The target was PTS sugar transporter subunit IIA, from Actinomycetes.

Target sequence: MSESLSRELIRKELVQIDVEVEDQREYFDRTTDQLVKLGYARPSLKEAIVEREIKYPTALPTKPVPIAIPHSDIEHIIHPFIAVSRFASPIGWHEMGNPSSILQIKYAFMLGFNEKQGHVKLLQVLLKNFGRDGFIEGLRNAKTADELYEACIALDGLK

Starting minibinder sequence: MDAEFERKARKLLDKIRNSSGQERLNAVIALMVAKVNFGGKFDFDSFVRSQKVDLTDEEIELLLN

All structures and outcomes here were predicted by computation, not measured in an experiment.

The first design changed the binder's Asn65 to Gly and ranked about level with the start. Neither residue kept a steady hold on the target from this loop at the end of the chain, which may be why removing the side chain mattered little. The starting sequence remained the working design.

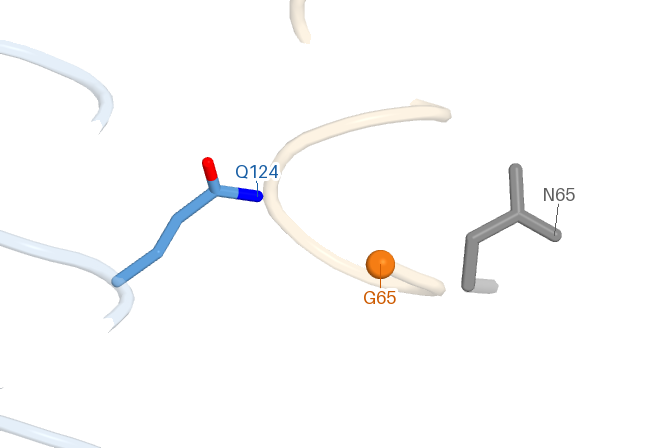
Asn65 to Gly is shown near target Gln124, with the old side chain gray, the new residue orange and the target blue. Here and below, any dashes link polar atoms that lie close in one sampled model; the text counts only contacts that most of the models share.

Changing Lys15 to Glu in helix 1 together with Ile29 to His in helix 2 gave a design that ranked worse and was dropped. Lys15 had hydrogen-bonded to the backbone of target Gly97, and Ile29 had rested against target Leu60, Met96 and Val120. The altered binder could not be placed reliably. Glutamate cannot normally donate that hydrogen bond, and histidine is polar for such a greasy patch, so either substitution could have been responsible.

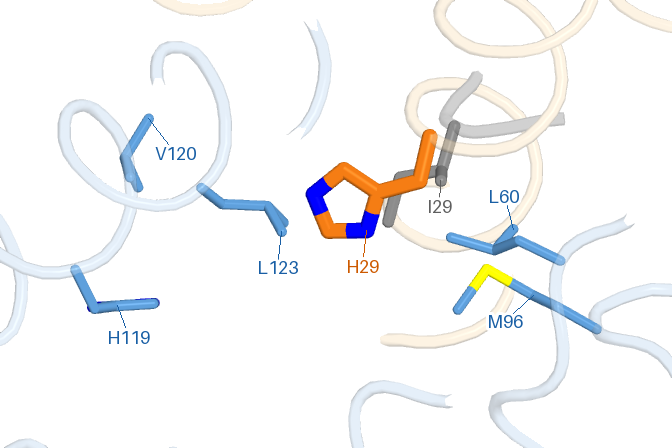
Ile29 to His is shown among target Leu60, Met96, His119, Val120 and Leu123.

Lys15 to Arg made no real difference to the ranking and was not kept. Arginine, also a positively charged donor, preserved the hydrogen bond to the backbone of target Gly97. Elsewhere, binder Leu62 gained contact with target Gln124, without evident benefit.

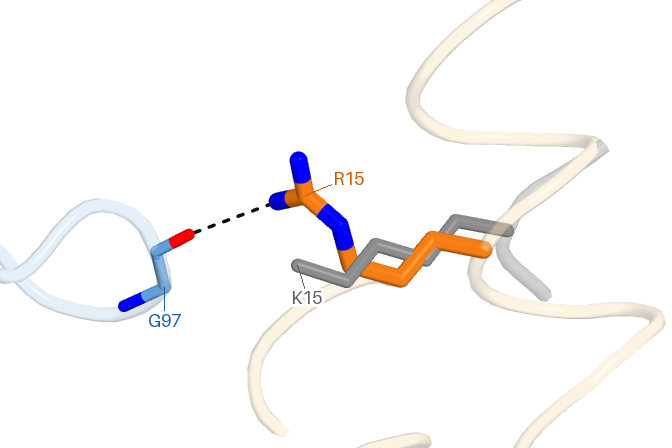
Lys15 to Arg is shown beside target Gly97.

With Val33 to His, in helix 2, the design came out far behind in the prediction. Valine had nestled against target Leu60, Pro61 and Thr62, whereas the histidine variant had no dependable position on the target. A larger, polar ring probably fitted this mostly nonpolar spot poorly, and valine stayed.

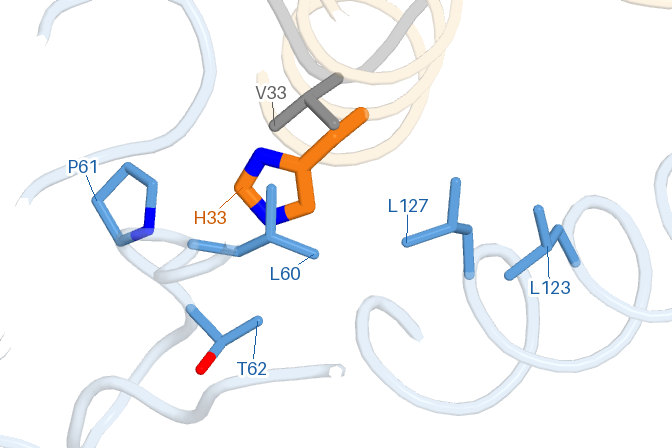
Val33 to His is shown with target Leu60, Pro61, Thr62, Leu123 and Leu127.

Ala30 to Leu, also in helix 2, ranked better and became the working design. Alanine had made no lasting contact, but leucine reached target Met96, whose flexible, nonpolar side chain is a natural partner for it. Binder Leu25, Ile29 and Val33 also picked up target Val120, Leu123 and Leu127, respectively, while binder Met32 lost Leu123. The gain plausibly came from burying more hydrophobic surface.

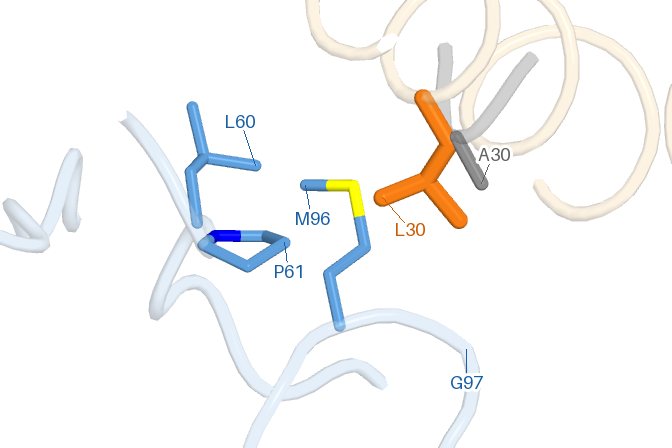
Ala30 to Leu is shown with target Leu60, Pro61, Met96 and Gly97.

In the same helix, Val28 to Ala came out ahead and was carried forward alongside Leu30. Neither residue at position 28 consistently met the target, so direct contacts did not explain the result. Binder Met32 traded target Gln124 for Lys128, and target Val120 lost binder Leu25 but gained binder Glu58. The smaller side chain may have let the binder's helices settle differently.

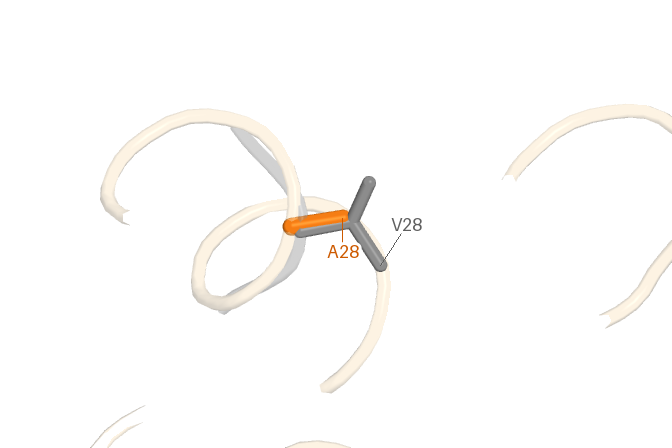
Val28 to Ala is shown with no target residue close enough to draw.

Glu61 to Leu in helix 4, paired with Asn65 to Gly, left the ranking essentially unchanged, and neither was adopted. Like glutamate, leucine lay against target Val120 and hydrogen-bonded to target Gln124 through its own backbone, an interaction that needs no particular side chain. Asn65 had grazed target Gln124 and Lys128, and glycine grazed only Gln124.

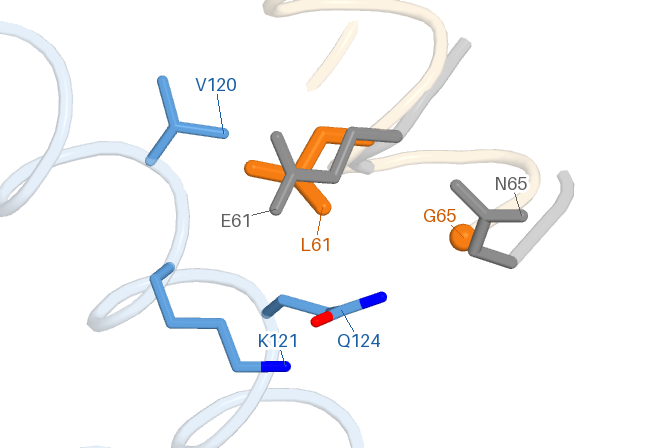
Glu61 to Leu and Asn65 to Gly are shown with target Val120, Lys121 and Gln124.

Val33 to Leu ranked worse than the working design and was set aside. Leucine still met target Leu60, Pro61 and Thr62, but binder Ile29 lost Leu60, and binder Asn37 lost both its packing against target Lys63 and its hydrogen bond to that residue's backbone. Together with the histidine result, this suggested a size limit at position 33: even nonpolar bulk may push neighbouring residues off the target.

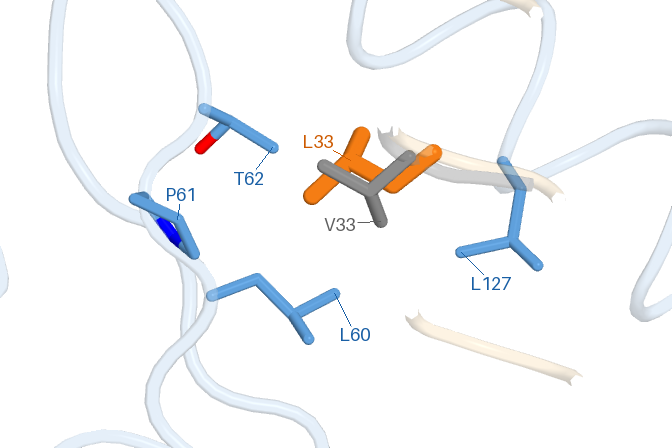
Val33 to Leu is shown with target Leu60, Pro61, Thr62 and Leu127.

Near the start of helix 2, Gln22 to Pro came out about even and was not retained. Glutamine had hydrogen-bonded to target Arg52 and leaned on both Arg52 and Tyr56. Proline kept only Tyr56, while binder Ile29 gained target Ile69. Proline is often tolerated in a helix's first turn, which may explain why it did no evident harm.

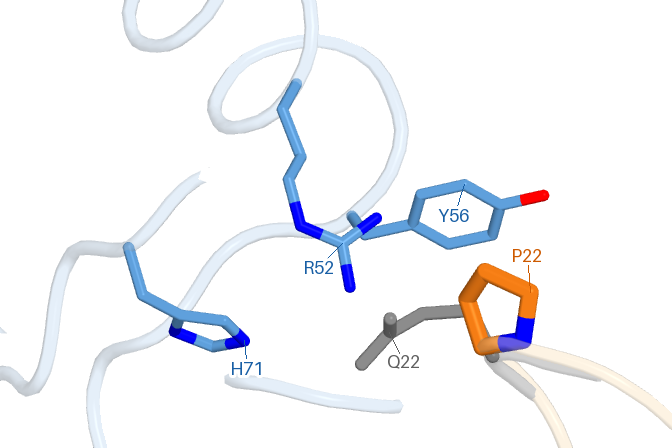
Gln22 to Pro is shown with target Arg52, Tyr56 and His71.

Gln22 to Ala also ranked about the same, so glutamine stayed. Alanine kept the contact with target Tyr56 and gave up Arg52, this time with no gain elsewhere. The hydrogen bond to Arg52 therefore seemed to add little, perhaps because water can satisfy the same polar groups.

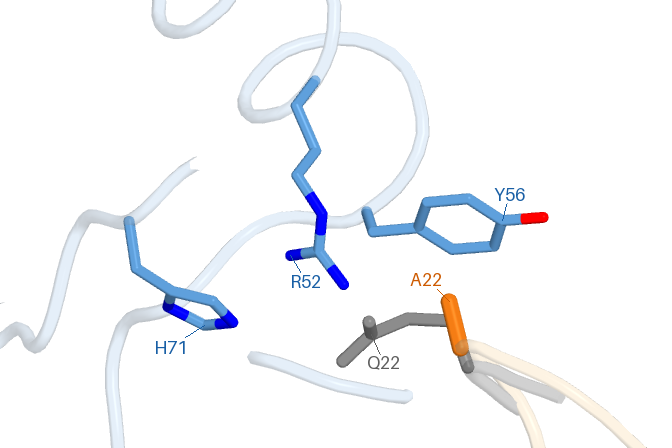
Gln22 to Ala is shown with target Arg52, Tyr56 and His71.

Changing Leu30 back to Ala put the design behind in the prediction. Where leucine had sat against target Met96, alanine only brushed Leu60 and Met96, and the binder shifted. Its Lys8 formed a salt bridge with target Glu95, its Lys15 bonded to the Gly97 backbone, and its Leu25 met Gln117. Meanwhile its Met32 lost target Lys128, its Glu58 lost Val120, and its Asn37 lost the bond to the Lys63 backbone. The new contacts apparently could not make up for the losses, and Leu30 was kept.

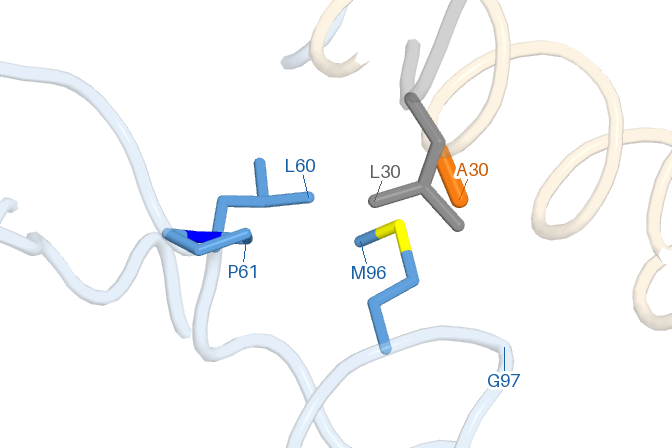
Leu30 to Ala is shown with target Leu60, Pro61, Met96 and Gly97.

The ranking held steady with Glu23 to Lys, in helix 2, and the working design stood. Both side chains only skimmed target Tyr56, so the reversed charge probably lay too far toward the edge of the interface to matter.

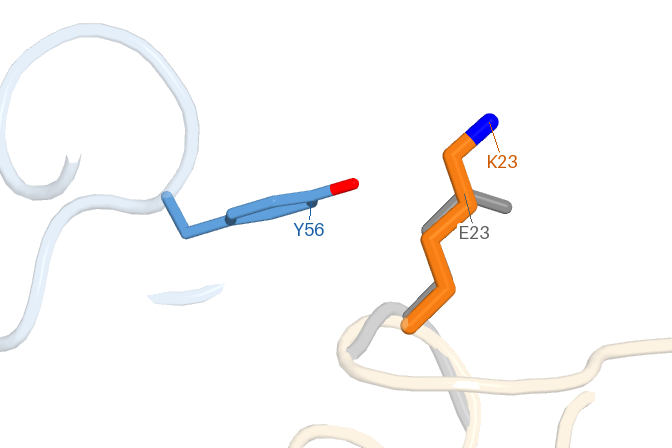
Glu23 to Lys is shown beside target Tyr56.

Glu58 to Asp in helix 4, combined with Asn65 to Gly, ranked better, and both substitutions entered the working design. The shorter acid stayed against target Val120. Position 65 went from lightly touching target Gln124 and Lys128 to lightly touching Lys121 and Gln124, and binder Ile29 gained target Ile69. A subtle improvement in fit was possible, but this design could not assign the credit to either substitution.

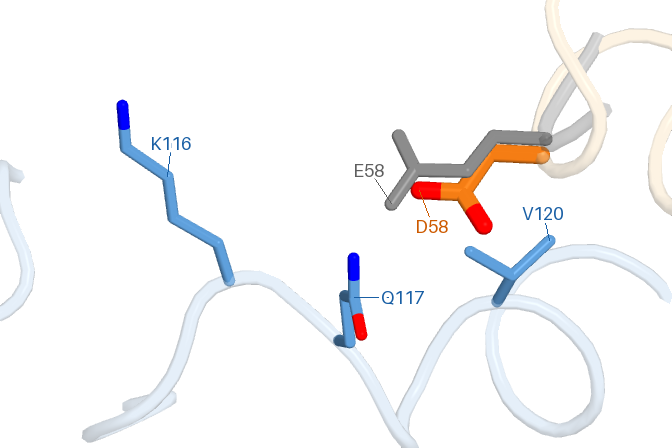
Glu58 to Asp is shown with target Lys116, Gln117 and Val120.

Changing Asp58 back to Glu, with Gly65 in place, ranked on a par with the working design, which kept aspartate. Glutamate touched target Gln117 as well as Val120. The length of the acid thus seemed to matter little by itself. Since Gly65 had brought no gain in earlier designs, the source of the pair's advantage remained unclear.

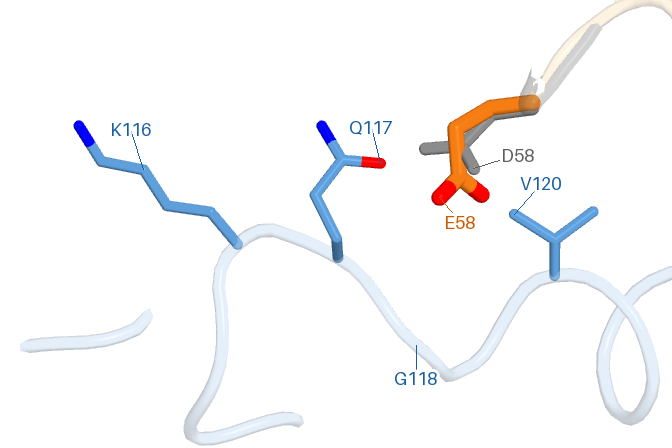
Asp58 to Glu is shown with target Lys116, Gln117, Gly118 and Val120.

A design carrying Leu30 to Phe and Glu61 to Leu ranked far worse and was discarded. Phenylalanine spread beyond target Met96 to Leu60, Pro61 and Glu95. Leu61 kept glutamate's contacts and added target Lys121, and the backbone of binder Gly65 bonded to target Gln124. However, binder Ile29 lost target Ile69 and Leu127, and binder Gln22 lost a hydrogen bond to target His71. Because Leu61 had been tolerated earlier, crowding by the aromatic ring was the likelier cause, though Phe30 was never tried alone.

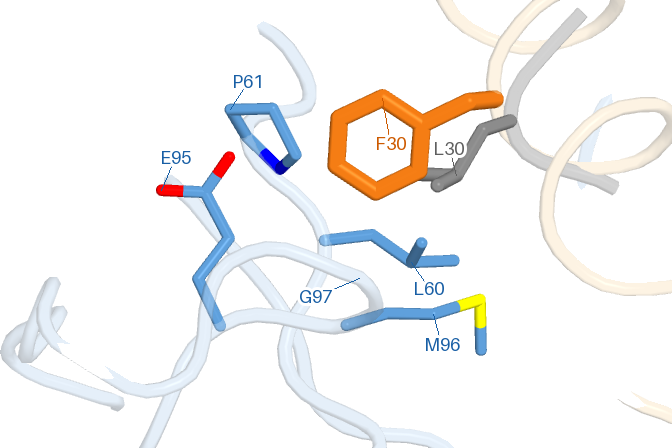
Leu30 to Phe is shown with target Leu60, Pro61, Glu95, Met96 and Gly97.

Leu62 to Phe, in helix 4, came out behind, so leucine remained. The ring preserved the contacts with target Leu123 and Gln124 and added Val120, while the residue's backbone still bonded to Gln124. Target Leu127 passed from binder Ile29 to Val33, binder Val36 lost target Lys128, and binder Asp58 lost Val120. The larger side chain seemed to gain its extra contact at its neighbours' expense.

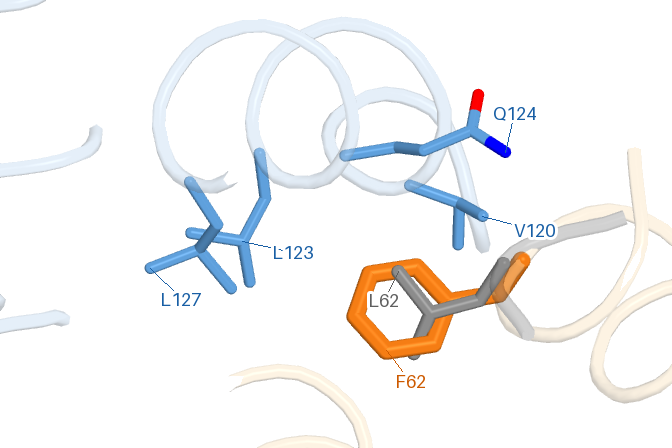
Leu62 to Phe is shown with target Val120, Leu123, Gln124 and Leu127.

The best design overall carried Val28 to Ala, Ala30 to Leu, Glu58 to Asp and Asn65 to Gly. It ranked far better than the start, and its interface was predicted with confidence.

Final sequence: MDAEFERKARKLLDKIRNSSGQERLNAAILLMVAKVNFGGKFDFDSFVRSQKVDLTDDEIELLLG

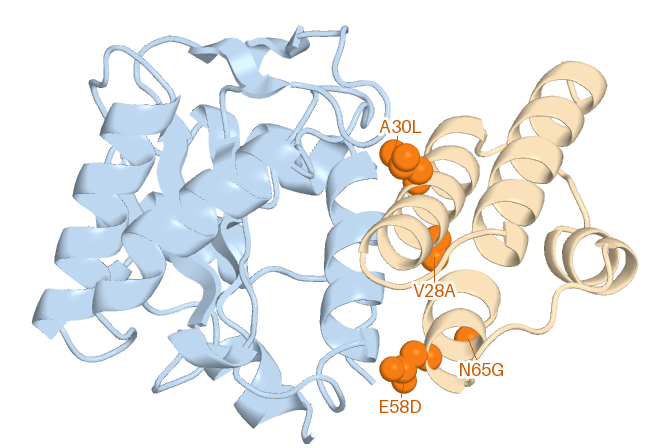
The final complex is shown with the target pale blue, the binder pale orange and the side chains that differ from the start as orange spheres.

Against this target, the predictions favored a binder whose helix 2 presented moderately sized aliphatic side chains: Ile29 against target Leu60, Ile69, Met96, Leu123 and Leu127, Leu30 against Met96, and a compact Val33 against Leu60, Pro61 and Thr62. Alanine was preferred to valine at binder position 28, apparently for indirect reasons. The binder's Asn26, Met32 and Val36 extended the contact surface, and its Asn37 hydrogen-bonded to the target backbone at Pro61 and Lys63, though none of these was varied. From helix 4, Leu62 covered target Leu123 and Gln124, while Glu61 and either acid at position 58 lay against target Val120.

Binder positions 22 and 23 tolerated the substitutions tried, and position 15 accepted lysine or arginine. The predictions disfavored shrinking Leu30 to alanine, enlarging Val33 or placing phenylalanine at position 62, as well as the pairs Glu15 with His29 and Phe30 with Leu61. Overall, they favored nonpolar side chains just large enough to reach the target's hydrophobic patch without displacing their neighbours.